Nanobody recognition of a DUF6894 domain-containing protein

The chosen site on this DUF6894 domain-containing protein presents a mixed chemical problem. Strands and a helix bring nonpolar side chains together, while acidic residues, arginines and exposed loop backbone lie around them. A binder has to cover the greasy surface without stranding polar groups that would otherwise be satisfied by water.

Target sequence: MLRYFFDIRDGTGLYPDEEGLEFPDQRSAEMEAARTLGELARDFAALDDRHDVAIEVRTEDGAVFKAAFIFETRHPRQ

Starting nanobody: QVQLQESGGGLVAAGGSLRLSCAASGNSISDYAVGWYRQAPGKERELVASITIDGSTNYADSVKGRFTISRDNAKNTVYLAMASLKPEDTAVYYCAAYRWTVRSSGRITITYTGYWGQGTQVTVSS

Computed backbone of the complex, before any changes:
């Protein structure tokens, strides 16, 4: 079991996970990130539709992986 | 909880200037990203300017070079300085404070929290 931290980043800043959650391996943490990102995607349809959102996953030893939802409107920006 | 109060709106001639204030109470505004939005009658609300938690700023193209967003932590207040005002800038201006929060109790839960002010009218006469 290793403790994984799921930080959130978007255009407004980085929001650290100060608690973390233990998983037996990285694959298990990846599945939790994917599940969480799916819930965010459903909620985004009702909120601000111009922001990309990333979950940046780390352990005490450093960054491990990232998963992101990219939500663009008809503008090429962004 | 954060409560936001806008002030500084009013009637101004084209080419004039105003400074809007967004005073926060309850919690420190420095823990939130802040945006100024505007809504003219019959139009969608649009983001005008924003300031991140670390102080980076962003502006709508329509106001770049004319508007400046800033933060005063000592007064728990965010400002929008508006210069070279045009009739097209006429709108109700709202400030909003928002952040993401992560909780890791049994599973990961991510929430987006936002608070809005009541709005202040800006009217630019030709």
């Amino acid at each position: 079991m290793l403790r994984y931290f799921f930080d959130i980043r978007d255009g407004t800043g980085l929001y650290p996970d100060e608690e973390g959650l233990e998983f037996p391996d990285q694959r298990s943490a990846e599945m939790e990130a994917a599940r969480t990102l799916g819930e965010l995607a459903r909620d985004f349809a009702a909120l601000d539709d111009r922001h990309d959102v990333a979950i940046e996953v780390r352990t005490e030893d450093g960054a491990v992986f990232k998963a992101a939802f990219i939500f663009e409107t008809r503008h090429p920006r962004q | 909880q954060v409560q936001l109060q806008e002030s500084g709106g009013g009637l101004v001639a084209a080419g004039g200037s105003l400074r809007l204030s967004c005073a926060a109470s309850g919690n420190s505004i420095s823990d939130y990203a802040v945006g100024w939005y505007r809504q003219a009658p019959g139009k969608e609300r649009e983001l005008v300017a924003s300031i991140t938690i670390d102080g980076s700023t962003n502006y709508a193209d329509s106001v770049k070079g004319r508007f400046t967003i800033s933060r005063d932590n000592a007064k728990n207040t965010v400002y929008l300085a508006m210069a070279s005002l045009k009739p097209e800038d006429t709108a109700v201006y709202y400030c909003a404070a928002y952040r993401w929060t992560v909780r890791s109790s049994g599973r990961i839960t991510i929430t987006y929290t936002g608070y809005w002010g009541q709005g202040t009218q800006v009217t630019v006469s030709s």

All structures and outcomes here come from computation, and no affinity has been measured. Residues are numbered sequentially along each chain, without an antibody numbering scheme. Every swap is made in the nanobody and compared with the working design, the best so far.

1. I53→T, in CDR2, raises predicted affinity. Both residues make a backbone hydrogen bond with target T12 and lie against target Y15. Threonine adds contact with target G13 and a hydrogen bond to the backbone of target L14. The gain probably comes from a hydroxyl that can engage exposed backbone, which isoleucine cannot do. T53 enters the working design.

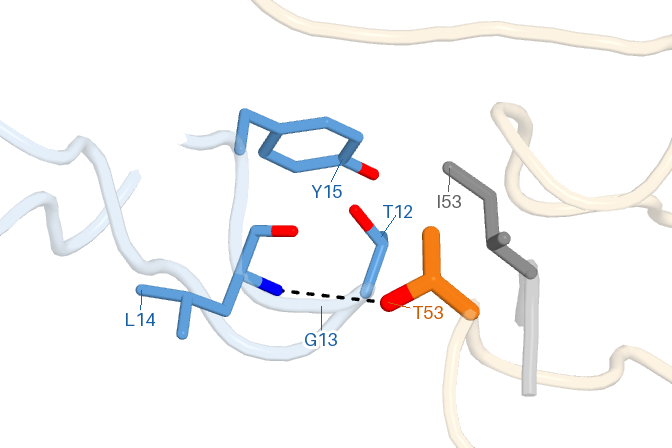
I53→T beside target T12, G13, L14 and Y15, with the old side chain gray, the new one orange and target residues blue. These views use one predicted model apiece and draw its polar contacts as dashes; the text follows the consensus of the predictions, so the two can differ.

2. With S104→T, in CDR3, predicted affinity falls. Serine hydrogen-bonds to target D17, whereas threonine loses that bond and makes a new one to target E19. Threonine also meets target L21, which binder I108 no longer touches. The added methyl group may unsettle the local fit in this version of the loop, and S104 stays.

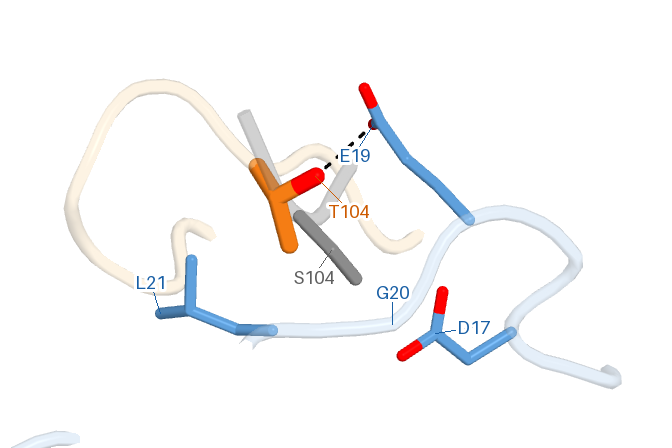
S104→T with target D17, E19, G20 and L21.

3. The CDR3 swaps Y98→E, V102→I, I108→L and T113→K leave the ranking about the same. Binder residue 98 gives up target T12, the larger I102 reaches target Y15, and L108 trades target L21 for T36. Residue 113 has no lasting contact in either form. These changes may be individually minor or may cancel, and none is kept.

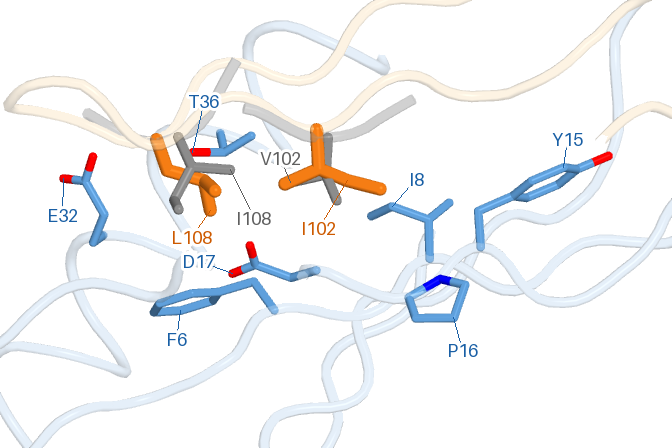
I108→L and V102→I with target F6, I8, Y15, P16, D17, E32 and T36.

4. Combining T53→L in CDR2 with S105→W and I108→S in CDR3 ranks far lower. Leucine cannot supply threonine's hydrogen bond to the target L14 backbone. S108 brings a small polar group against target F6 and loses L21, while W105 only grazes target E19, as serine did. The changes at 53 and 108 are plausible causes, though neither is isolated. All are discarded.

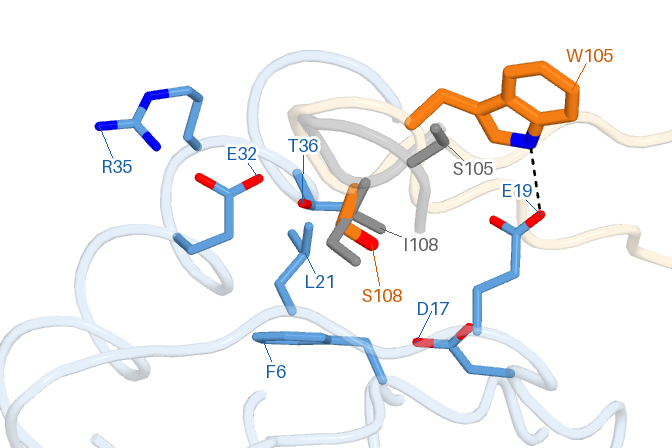
I108→S and S105→W with target F6, D17, E19, L21, E32, R35 and T36.

5. Predicted affinity falls sharply with A33→S in CDR1, T53→N in CDR2 and S104→K in CDR3. The original A33 and T53 meet target T12, and S104 bonds to target D17 and E19. The variant cannot be placed reliably on the target, so its contacts offer no explanation. The working design stands.

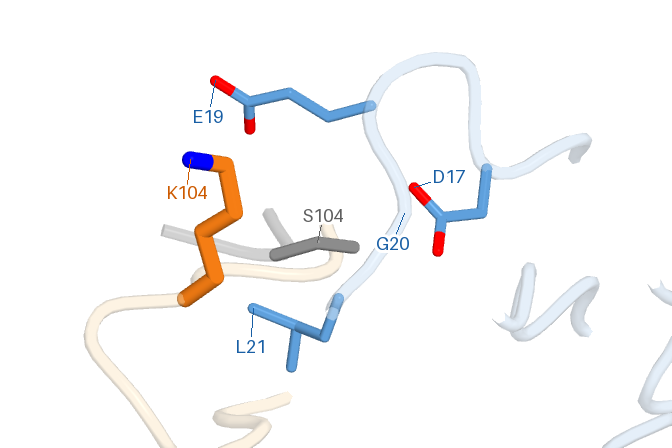
S104→K with target D17, E19, G20 and L21.

6. R107→L, in CDR3, ranks lower. Arginine sits close to target R35, and leucine preserves that contact while removing the like charge. Yet the distant hydrogen bond from binder T53 to target L14 disappears. The local contacts do not explain the decline, but relieving an apparent repulsion is evidently no guarantee of improvement. R107 remains.

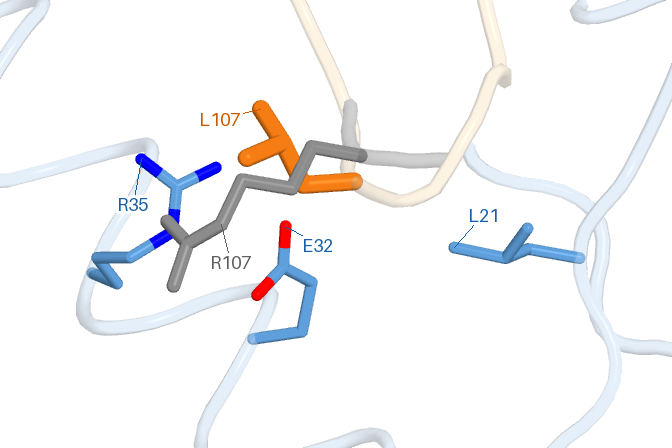
R107→L with target L21, E32 and R35.

7. R99→I, S104→K, S105→T and G106→D, all in CDR3, lower predicted affinity greatly. I99 still rests on target Y15, and residues 105 and 106 remain peripheral. K104 forms a salt bridge with target E19, and binder R107 gains one with target E32, but serine's hydrogen bonds to target D17 and E19 are gone. Exposed ion pairs may be poor compensation for those close bonds, although the other swaps could also contribute. The set is dropped.

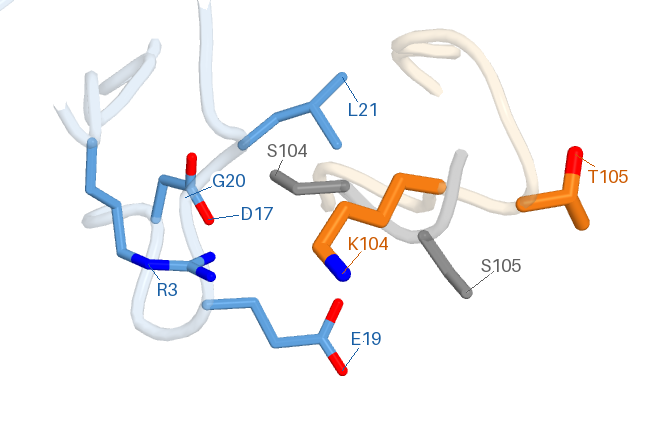
S104→K and S105→T with target R3, D17, E19, G20 and L21.

8. D54→E in CDR2, together with Y98→E, G106→T and I108→L in CDR3, ranks higher. D54 had no stable partner, but the longer glutamate forms a salt bridge with target R9. E98 leaves target T12 to pair with R50, L108 exchanges target L21 for T36, and residue 106 still only brushes L21. Since E98 and L108 also appeared in the neutral trial 3, the reach of E54 is an attractive but unproven explanation. All four are carried forward.

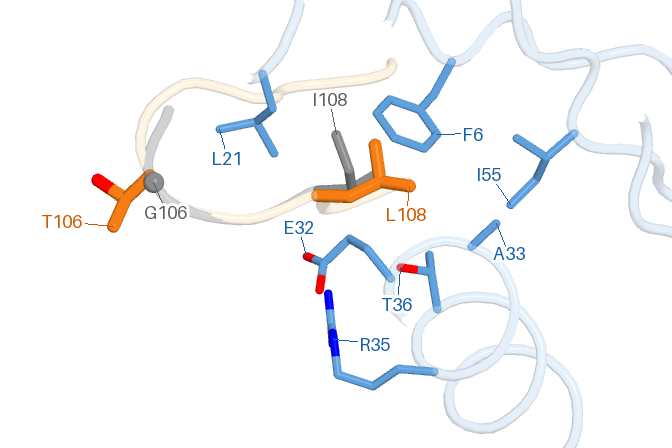
I108→L and G106→T with target F6, L21, E32, A33, R35, T36 and I55.

9. Under E54→D in CDR2, with L108→P and Y112→R in CDR3, predicted affinity falls. The shorter aspartate loses target R9, and binder E98 loses target R50. Proline, which has no amide hydrogen, still touches target F6 but forfeits the backbone hydrogen bonds to target E32 and R35. R112 gains a salt bridge with target D49 and a hydrogen bond to H51, apparently too little to offset the losses. None is adopted.

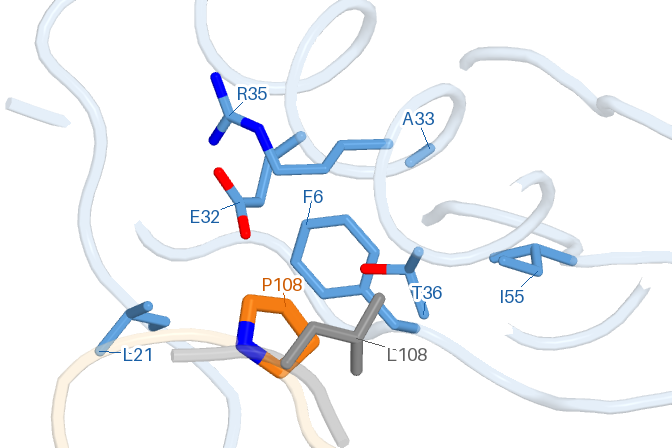
L108→P with target F6, L21, E32, A33, R35, T36 and I55.

10. Predicted affinity rises with the CDR3 swaps R99→G, S104→T and I110→L. G99 retains only a faint contact with target Y15. Unlike in trial 2, T104 keeps the hydrogen bond to target D17, though it loses the one to E19. L110 covers target I8, T36 and L40 just as isoleucine did, and binder E98 parts from target R50. The contacts do not account for the gain, which might reflect a freer loop or a better leucine fit. All three join the working design.

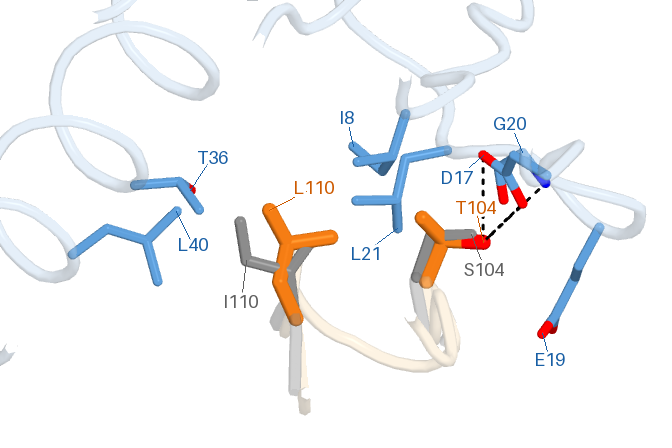
S104→T and I110→L with target I8, D17, E19, G20, L21, T36 and L40.

11. G99→A, T104→I, S105→R and R107→Y, in CDR3, rank far lower. The swaps remove the hydroxyl of T104, which hydrogen-bonds at target D17 and G20, and the charge of R107, which now pairs with target E39. Either could matter, but no dependable binding geometry emerges from which to judge. The swaps are set aside.

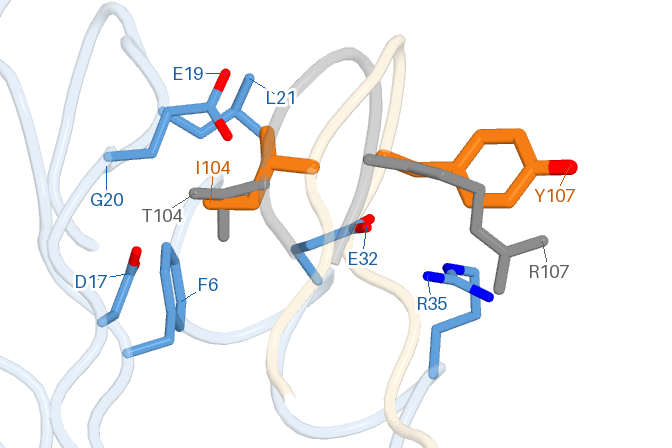
T104→I and R107→Y with target F6, D17, E19, G20, L21, E32 and R35.

12. The CDR3 combination S105→E, T106→I and Y112→V lowers predicted affinity. Where serine made only light contact, E105 places a negative charge near target E19. I106 skims target L21 as threonine did, and V112 exchanges tyrosine's marginal contacts for a marginal one with target R50. Repulsion is a reasonable suspect, although it is not tested alone. The working design is unchanged.

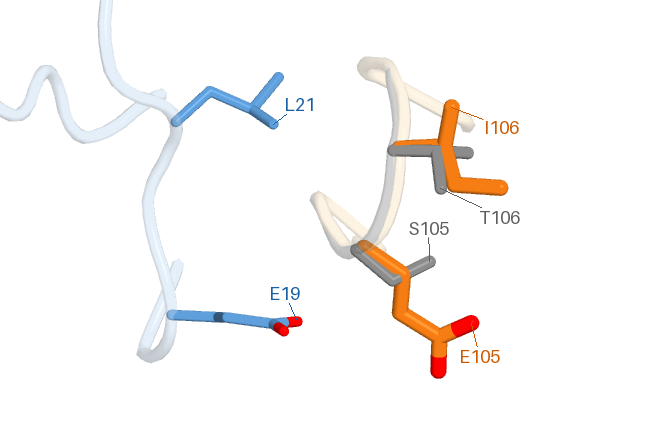
S105→E and T106→I with target E19 and L21.

13. T53→D in CDR2, with G99→A and S105→G in CDR3, brings a large fall in predicted affinity. Residues 99 and 105 keep their slight contacts, but CDR2 comes away. D53 holds none of threonine's interactions, binder T52 leaves target T12, and binder E54 loses target R9. A new salt bridge from framework R45 to target D49 suggests a shifted pose. A carboxylate probably suits this stretch of target backbone poorly, and the set is rejected.

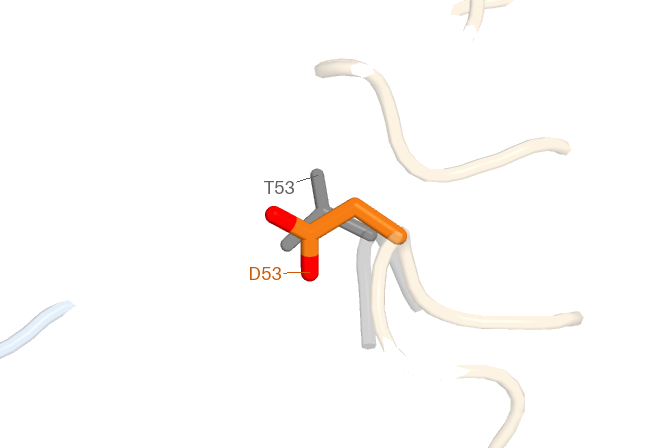
T53→D, with the old binder laid onto the new pose and no target residue near enough to draw.

14. L108→A, in CDR3, ranks lower. Alanine preserves the backbone hydrogen bonds to target E32 and R35 but loses leucine's contacts with target F6, T36 and I55. As the only swap, it gives good evidence that nonpolar bulk contributes here beyond what the backbone supplies. L108 is retained.

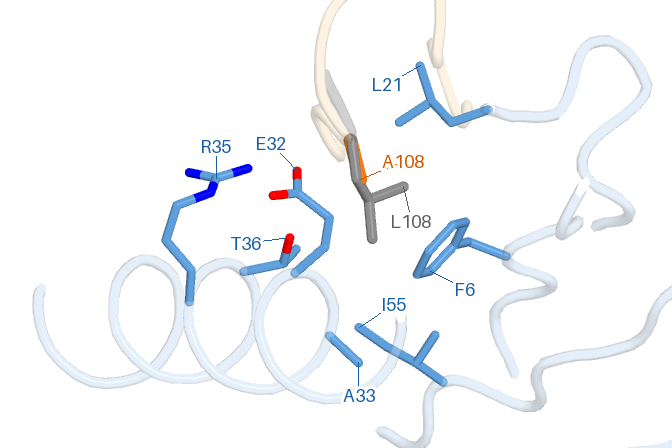
L108→A with target F6, L21, E32, A33, R35, T36 and I55.

15. T104→S, in CDR3, leaves predicted affinity essentially unchanged. Serine keeps the hydrogen bonds to target D17 and G20 and restores the backbone bond to target E19. Either hydroxyl residue seems to serve when the D17 bond survives, which suggests that the gain in trial 10 came from G99, L110 or both. T104 stays.

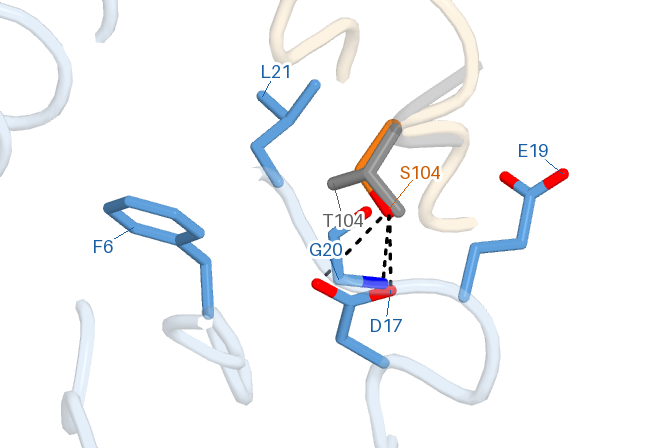
T104→S with target F6, D17, E19, G20 and L21.

16. E54→Y in CDR2, with G99→R and T104→N in CDR3, ranks much lower. Tyrosine lies against target G13 and L14 but cannot replace the salt bridge to R9. R99 regains contact with target Y15, while N104 bonds to target D17 and E19 and loses the bond to the G20 backbone. The lost ion pair and the reversal at 99 may both contribute. None is kept.

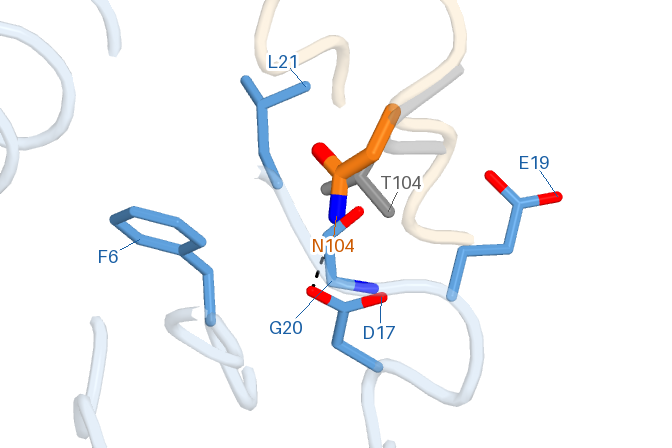
T104→N with target F6, D17, E19, G20 and L21.

The best design is the one reached in trial 10. It carries I53→T, D54→E, Y98→E, R99→G, S104→T, G106→T, I108→L and I110→L, has a confidently modelled interface, and ranks far higher than the start.

Final nanobody: QVQLQESGGGLVAAGGSLRLSCAASGNSISDYAVGWYRQAPGKERELVASITTEGSTNYADSVKGRFTISRDNAKNTVYLAMASLKPEDTAVYYCAAEGWTVRTSTRLTLTYTGYWGQGTQVTVSS

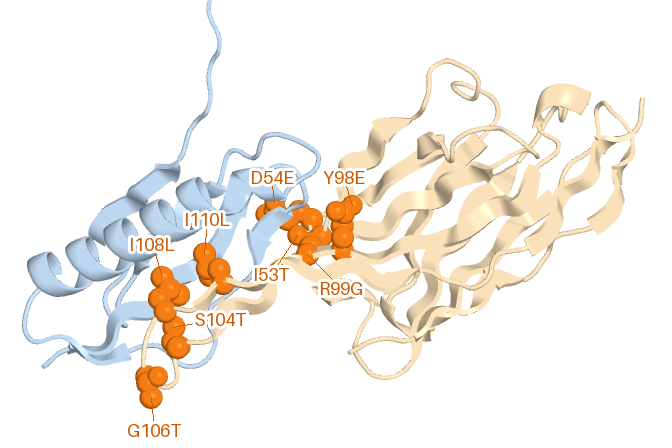
The whole final complex, with the target pale blue, the binder pale orange and side chains that differ from the start as orange spheres.

The predictions favor a nonpolar CDR3 core flanked by well-placed polar groups. Binder position 108 needs a bulky aliphatic residue against target F6, T36 and I55, with its backbone free to bond to the helix. L110 and V102 extend this cover over target I8. So does W100, which also meets target Y15, L40 and V53 and hydrogen-bonds to D10, although it was never varied.

Around that core, the predictions favor threonine at binder position 53 for the target's T12 to L14 backbone, and serine or threonine at 104, positioned to bond to target D17. Arginine is preferred to leucine at 107 despite the nearby target R35. Glutamate at 54, reaching target R9, and glycine at 99 are supported only through combined swaps.

Alanine at binder position 108 is disfavored on its own. On the weaker evidence of combinations, the predictions also argue against serine or proline there, leucine, asparagine or aspartate at 53, larger residues at 104, and an acid at 105 beside target E19.